The target was an HTH hxlR-type domain-containing protein from Spirochaetota.

Target sequence: MAQAAAKAEAGRVCSTVERAFALLGKKWAGLIVHVLAGGPRHFCEVQQAIGSLSARMLAARMKELEAEGLVARTVETGSPVRVRYALTEKGRALEPALRGVEQWARKWLSS

Starting minibinder: DDDGDDDDEDSEADRRFTRNAIKIAKSVIREAADDPKFTLKDAKKKLERKLLKFLKKVGNPAPWKVFFVLLMIIMIEMPLKPLYKIMQ

Modelled complex:
Amino acid sequence: MAQAAAKAEAGRVCSTVERAFALLGKKWAGLIVHVLAGGPRHFCEVQQAIGSLSARMLAARMKELEAEGLVARTVETGSPVRVRYALTEKGRALEPALRGVEQWARKWLSS
Amino acid sequence: DDDGDDDDEDSEADRRFTRNAIKIAKSVIREAADDPKFTLKDAKKKLERKLLKFLKKVGNPAPWKVFFVLLMIIMIEMPLKPLYKIMQ
């Protein structure tokens, strides 16, 4: 009984892991979220922060992150018109993990 | 275009990388469910070891791959906690 319950829960955990990381494991997706965790950014600012990310790829990832409710897009009226991206409340829930990555990388990559 | 790996592609190699990393995480979760002596600390440590070895095999991995693996290592505790509550 306890073993059967553990196996059933492992199946649910595996399914959750697959769904979450299928999104975050798309090329550049995690780095984009990390950049936006530092605050709202315009499109070109995100592209510059990552460096080797084409505009086409960035636009595709933003659309996917927006569709999953992690990123919100705001059109800033003005001259010129600009688009700004920010994490939603759902996206900001990843912030503790993002801080953990920074701390882990600092220890692992220090020299 | 060229042999650069920073352009506008979702290559099969990139999809395979992500799929393989997820497969590693799932195998550790299944191991935890099958062995009551395999603690949460053991699971986190084994996942870290396997994913870093996997990342090292890629050789000079793109920054997004490194970030994804680190994020997976950090985040795995969240889904593992409910599993270990049931196993107690």

All complexes were modelled, and the binding outcomes drawn from them are predictions, not measurements.

## Step 1: W64D + F68W + L70W

On binder helix 3, Trp64 lay against target Lys26, Lys27 and Leu31, Phe68 against target Phe21, Leu24 and Gly25, and Leu70 against target Val101 and Trp104. The variant underperformed the starting design in silico and was dropped. Asp64 made no lasting contact, Trp68 added a hydrogen bond to the target's Phe21 backbone, and Trp70 kept only target Trp104. Lost packing at position 64 may have outweighed the new bond.

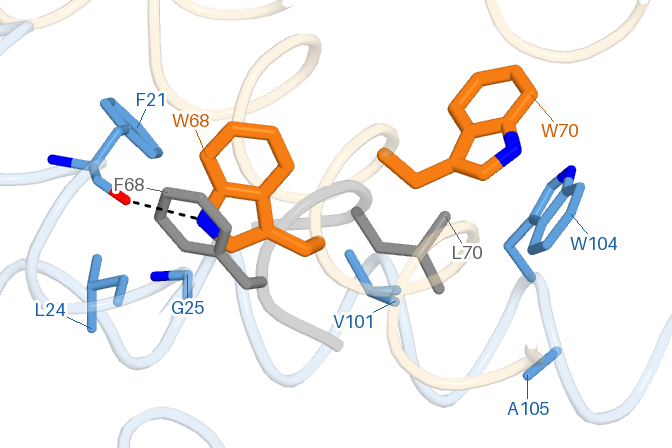
F68W and L70W near target Phe21, Gly25, Val101 and Trp104, with old side chains gray, new ones orange and target residues blue. These views use one predicted model apiece and draw its polar contacts as dashes; the text follows the consensus of the predictions, so the two can differ.

## Step 2: D10E + I86A

Binder loop residue Asp10 formed a salt bridge with target Arg61, while Ile86, late in helix 3, touched target Ala5 and Glu9. This pair scored above the starting design and became the running best. Glu10 kept the bridge and also reached target Lys27, whereas Ala86 retained only target Glu9. Glutamate's extra length plausibly helped, although neither replacement was tested alone.

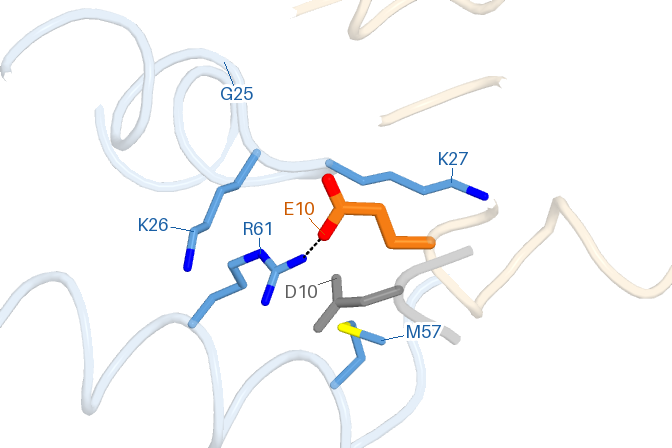
D10E beside target Lys27 and Arg61.

## Step 3: D5N + R30Y + P79F

The binder's loop residue Asp5 had no stable contact, Arg30 in helix 1 grazed target Cys14, and Pro79 in helix 3 rested on target Val17. The result outperformed the running best in silico and replaced it. Asn5 stayed free, but Tyr30 covered target Ala10, Gly11 and Cys14, and Phe79 spread over target Thr16, Val17 and Phe21. Either ring, or both, probably helped by burying more of this largely nonpolar helix face.

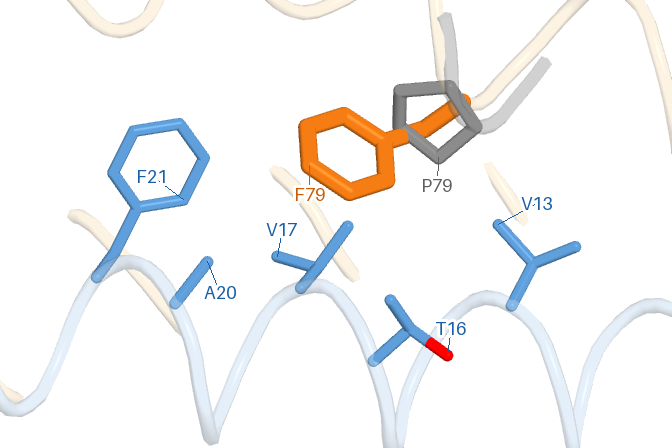
P79F near target Thr16, Val17 and Phe21.

## Step 4: W64Q

Binder Trp64 was packed against target Lys26, Lys27, Trp28 and Leu31. With glutamine there, the design scored far below the running best and was discarded. Gln64 only brushed target Gly25 and Lys27, and binder Thr18 lost its hydrogen bond to the Gly25 backbone. The broad indole ring appeared to anchor this region in a way a flexible, polar side chain could not.

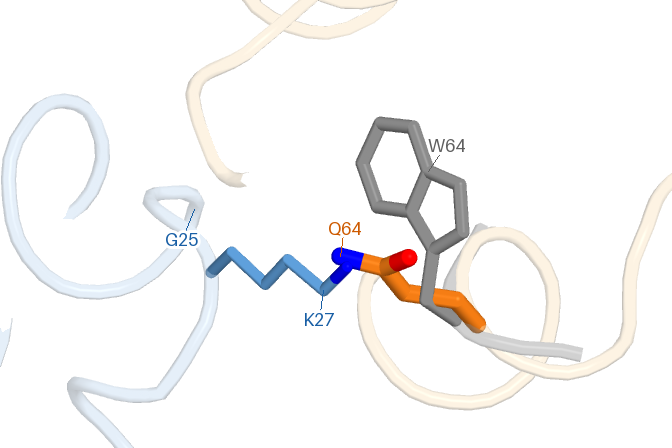
W64Q near target Gly25 and Lys27, with the old binder superimposed on the new pose.

## Step 5: I22Y + Y30L + F68L

In binder helix 1, Ile22 touched target Glu18 and Phe21, and Tyr30 touched target Ala10, Gly11 and Cys14. Binder Phe68 met target Phe21, Leu24 and Gly25. The combination underperformed in silico, leaving the running best unchanged. Tyr22 hydrogen-bonded to the target's Cys14 backbone but left Phe21, Leu30 held only target Cys14, and Leu68 gave up target Leu24. Binder Lys26 also lost its salt bridge to target Glu18. Any of these losses could have contributed.

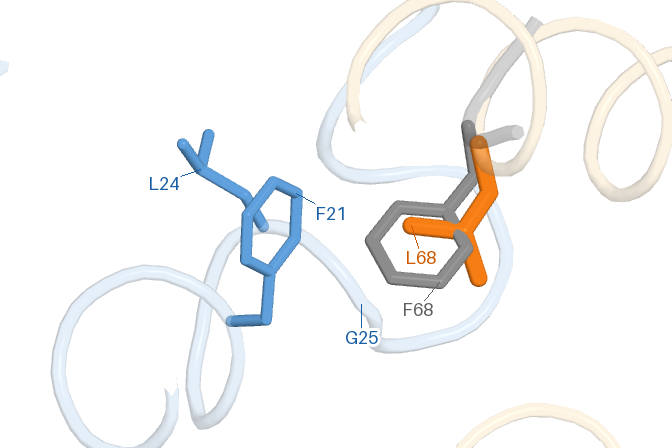
F68L beside target Phe21, Leu24 and Gly25.

## Step 6: F67S + F68Y + I74K

All three positions were on binder helix 3. Phe67 contacted target Gly30, Leu31, His34, Leu98 and Val101; Phe68 contacted target Phe21, Leu24 and Gly25; and Ile74 contacted target Ala97, Gly100, Val101 and Trp104. The design fell far below the running best and was set aside. Ser67 and Lys74 hardly reached the target, while Tyr68 hydrogen-bonded to its Phe21 backbone. Emptying the space at 67 and bringing a charge to a nonpolar patch at 74 were both plausible costs.

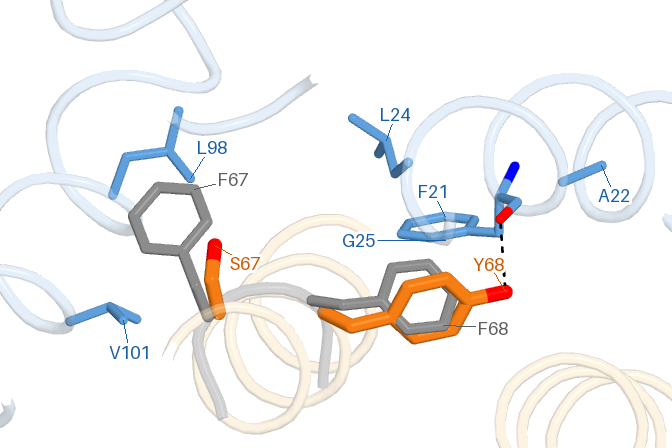
F68Y and F67S near target Phe21, Gly25, Leu98 and Val101, with the old binder superimposed on the new pose.

## Step 7: F68L

This time binder Phe68, which sat on target Phe21, Leu24 and Gly25, was replaced alone. The variant scored about level with the running best and was not adopted. Leu68 lost target Leu24 but kept Phe21 and Gly25. A ring therefore seemed unnecessary here, which pointed to the helix 1 replacements as the likelier problem in step 5.

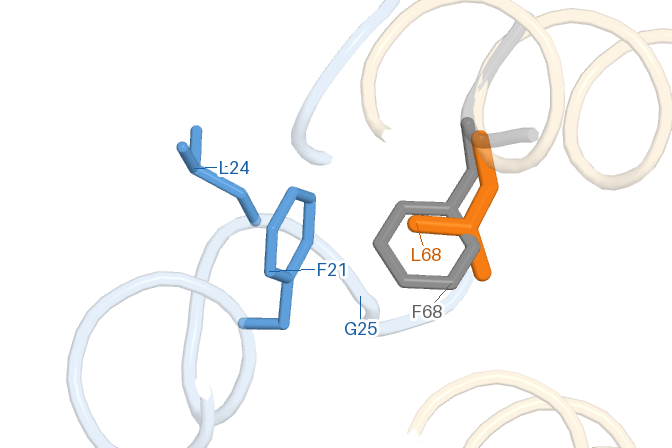
F68L with target Phe21, Leu24 and Gly25.

## Step 8: I29L + F79Y

Ile29, in binder helix 1, packed against target Ala10, Val13 and Cys14, and binder Phe79 against target Thr16, Val17 and Phe21. The pair underperformed the running best by a wide margin in silico and was dropped. Leu29 lost target Ala10, and Tyr79 moved to target Val13 and Thr16, away from Val17 and Phe21. Altered branching or the added hydroxyl may have spoiled a close fit, but the two effects could not be separated.

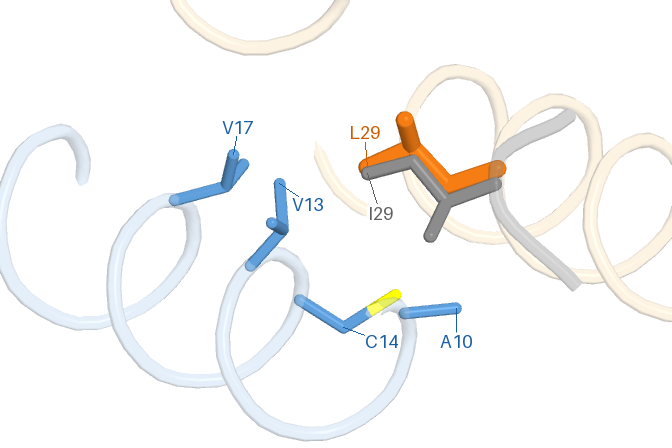
I29L near target Ala10, Val13, Cys14 and Val17.

## Step 9: F67H

Binder Phe67 occupied the space among target Gly30, Leu31, His34, Leu98 and Val101. Histidine outperformed it in silico, giving a new running best. His67 no longer reached target Leu98 or Val101, but it still packed against Gly30, Leu31 and His34, and it hydrogen-bonded to His34. It probably suited the site by offering a polar partner while retaining a flat ring, which the serine in step 6 lacked.

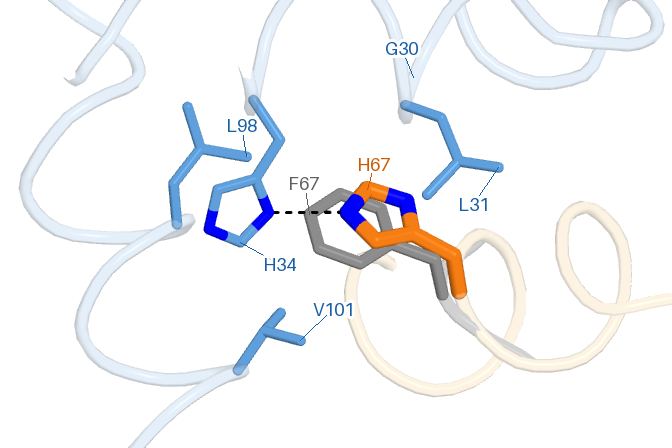
F67H among target Gly30, Leu31, His34, Leu98 and Val101.

## Step 10: I74S

Binder Ile74 lay across target Ala97, Gly100, Val101 and Trp104. Serine left the predicted outcome essentially unchanged, so isoleucine stayed. Ser74 touched target Ala97 and Gly100 and hydrogen-bonded to the Ala97 backbone, which may have offset the lost packing. A small, neutral side chain apparently fitted where the long, charged lysine of step 6 had made little contact.

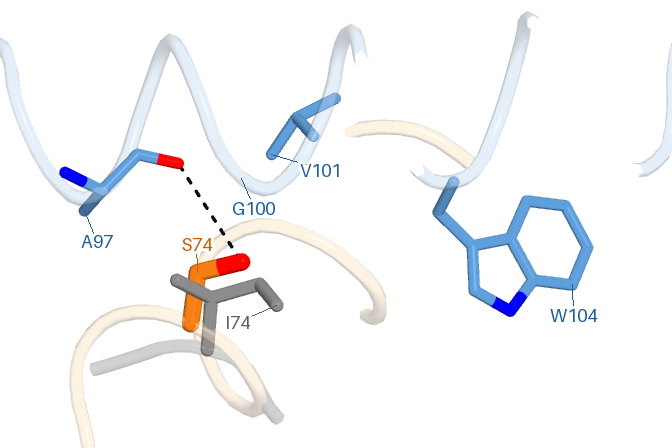
I74S beside target Ala97, Gly100, Val101 and Trp104.

## Step 11: N5H + I29F

Binder Asn5 had no persistent partner, and binder Ile29 touched target Ala10, Val13 and Cys14. The variant scored below the running best and was not kept. His5 remained free, while Phe29 traded target Ala10 for Val17. As leucine had also lost Ala10, isoleucine's shape seemed the better match, although a contribution from His5 could not be excluded.

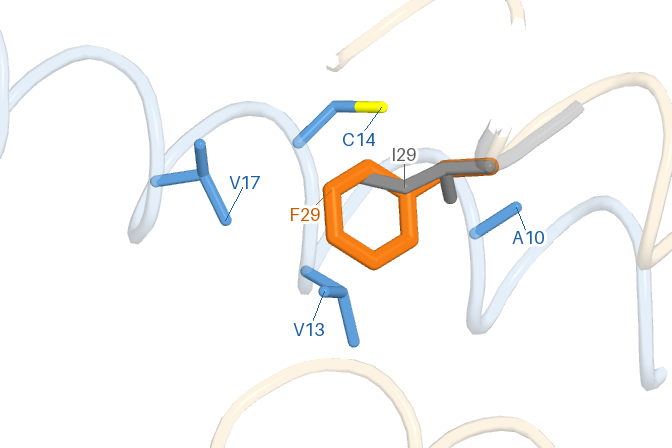
I29F near target Ala10, Val13, Cys14 and Val17.

## Step 12: D8G + F68L + I76V

Binder loop residue Asp8 grazed target Met57. In binder helix 3, Phe68 met target Phe21, Leu24 and Gly25, and Ile76 had no lasting contact. Together the replacements outperformed the running best in silico and were carried forward. Gly8 skimmed target Ser54, Arg56 and Met57, Leu68 kept target Phe21 and Gly25, and Val76 reached target Val17. Binder Pro63, Leu71 and Met78 gained target Trp28, Phe21 and Pro96, respectively. Since F68L alone had been neutral, the gain probably involved the other replacements, perhaps through a reseating of helix 3.

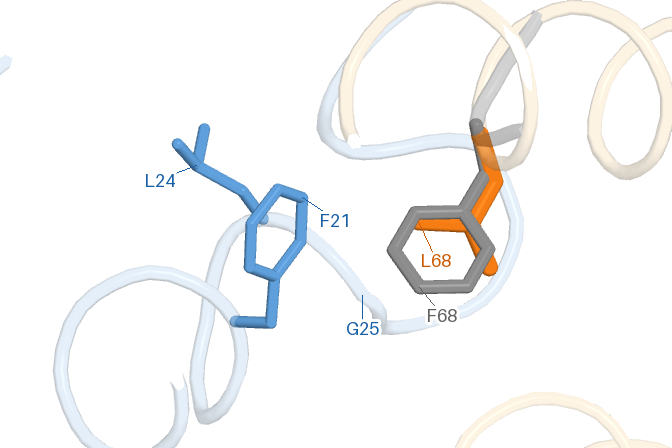
F68L against target Phe21, Leu24 and Gly25.

## Step 13: T18V + K26Y + P36H

In binder helix 1, Thr18 hydrogen-bonded to the target's Gly25 backbone, and Lys26 touched target Cys14 and formed a salt bridge with Glu18. Binder loop residue Pro36 had no regular contact. This set scored below the running best and was discarded. Val18 still touched target Gly25 but had no hydroxyl to bond with, Tyr26 replaced the salt bridge with a hydrogen bond, and His36 stayed free. Weakening these polar links was a likely cause.

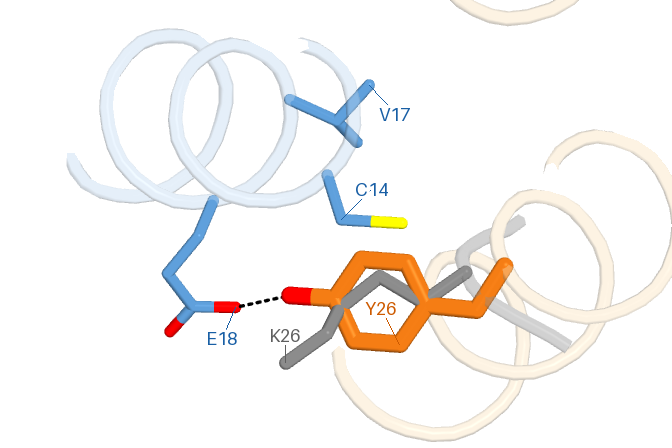
K26Y near target Cys14, Val17 and Glu18.

## Step 14: E77S

Glu77, on binder helix 3, made no sustained contact with the target. The serine variant scored on a par with the running best, which was retained. Ser77 made no contact either, consistent with a position outside the interface.

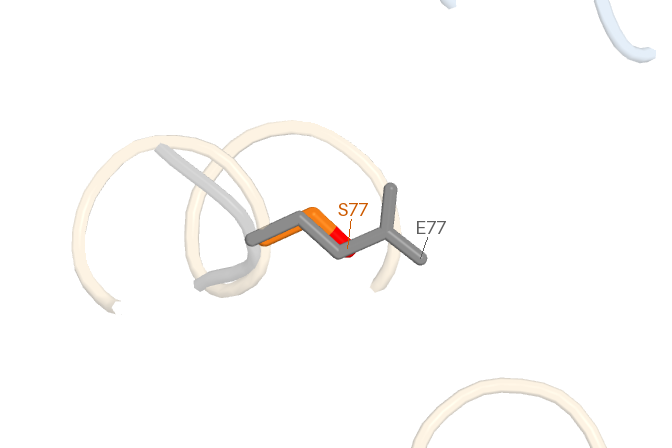
E77S, with no target residue close enough to be drawn.

## Step 15: E9I + E10M + L52M

In the binder's opening loop, Glu9 brushed target Lys27 and Met57. Binder Glu10 packed against target Lys26 and Lys27, bonded to the Lys27 backbone and paired with Arg61. Leu52, in binder helix 2, touched target Trp104. The design performed about the same in silico and was not adopted. Ile9 remained marginal, Met10 kept only the packing, and Met52 held target Trp104. The salt bridge thus seemed dispensable here, perhaps because the binder's Gly8 backbone bonded to target Arg61 instead.

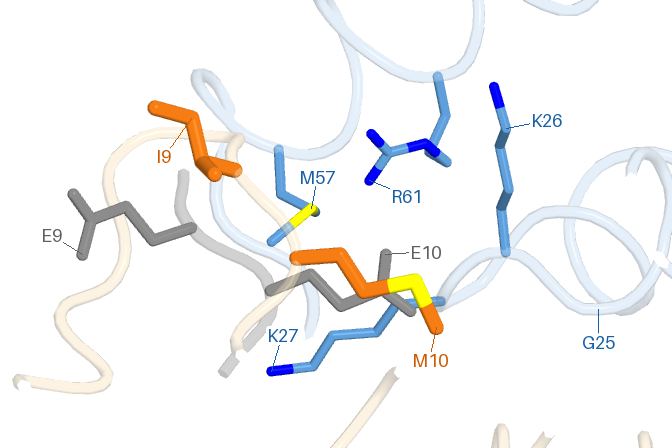
E10M and E9I near target Lys26, Lys27, Met57 and Arg61.

## Step 16: D7G + E77S

Binder loop residue Asp7 hydrogen-bonded through its backbone to target Arg56, while binder Glu77 had no partner. The pair scored neither clearly above nor below the running best, which stood. Gly7 made backbone hydrogen bonds with target Ser54, binder Glu9 formed a salt bridge with target Arg56, and Ser77 stayed free. The loop appeared able to exchange one set of polar contacts for another.

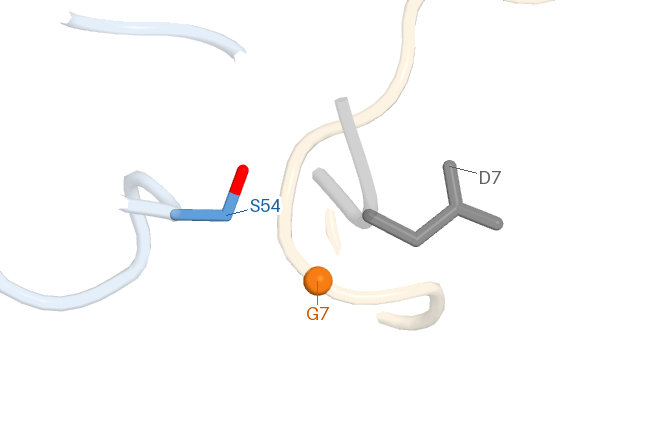
D7G beside target Ser54.

## Step 17: G8D + L68F + P82K

Binder Gly8 lightly touched target Ser54, Arg56 and Met57, binder Leu68 sat on target Phe21 and Gly25, and Pro82 in binder helix 3 grazed target Glu9. The variant roughly matched the running best in silico and was not kept. Asp8 and Lys82 had no stable contacts, and Phe68 took over leucine's partners. Undoing two replacements from step 12 at little cost hinted that Val76 mattered, but its contact with target Val17 vanished here too, so the contacts left that gain unexplained.

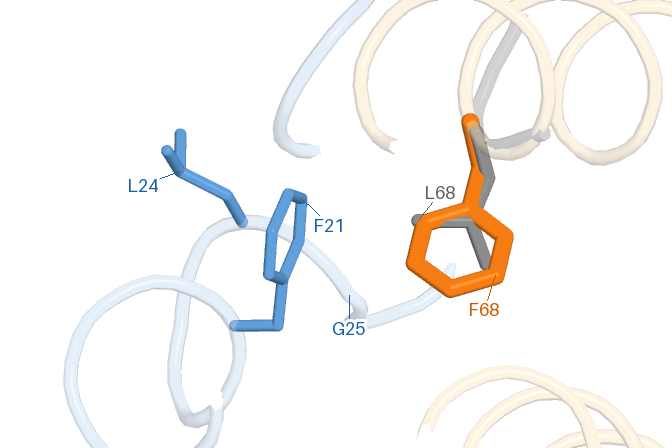
L68F near target Phe21, Leu24 and Gly25.

## Step 18: A25D + W64M + F79D

Ala25, in binder helix 1, had no steady partner. Binder Trp64 packed against target Lys27 and Trp28, and binder Phe79 against target Thr16 and Val17. The design scored far below the running best and was dropped. The complex could not be modelled with confidence, so no new contacts could be assigned. Removing two aromatic contacts while adding negative charges probably disrupted the fit, and the tryptophan loss echoed step 4.

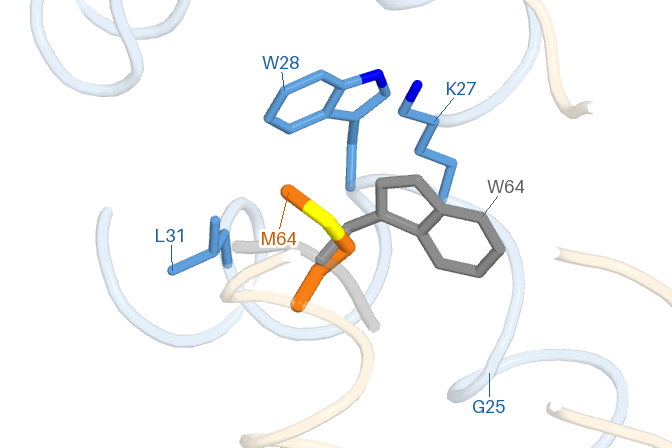
W64M near target Gly25, Lys27, Trp28 and Leu31.

## The resulting design

The best design overall came from step 12 and carried D5N + D8G + D10E + R30Y + F67H + F68L + I76V + P79F + I86A. It far outperformed the starting design in silico, with a confidently predicted interface.

Final sequence: DDDGNDDGEESEADRRFTRNAIKIAKSVIYEAADDPKFTLKDAKKKLERKLLKFLKKVGNPAPWKVHLVLLMIIMVEMFLKPLYKAMQ

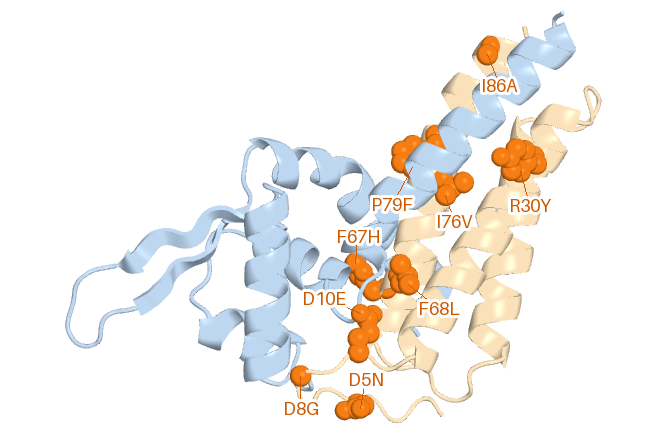
The whole final complex, with the target pale blue, the binder pale orange and side chains that differ from the start shown as orange spheres.

## What the predictions favored

Binder helices 1 and 3 carried most of the interface. The clearest preferences, each shown by a single replacement, were tryptophan at binder position 64, against target Lys27 and Trp28, and histidine at 67, bonding to target His34. Along the target's Ala10 to Phe21 helix face, the predictions favored binder Ile29, Tyr30 and Phe79, with Lys26 pairing with target Glu18 and Thr18 bonding to the target's Gly25 backbone. That evidence came from combined replacements and was less certain.

Binder Leu70, Leu71 and Met75 supplied further nonpolar packing around target Phe21, Ala97 and Val101. Binder position 68 accepted leucine or phenylalanine, 74 accepted isoleucine or serine, and position 77 and the opening loop were tolerant.

The main thing to avoid was replacing binder Trp64. The predictions also disfavored combinations that put serine at 67 with lysine at 74, tyrosine or aspartate at 79, or leucine or phenylalanine at 29. On this target, a new hydrogen bond tended to pay off in silico only when the surrounding packing largely survived.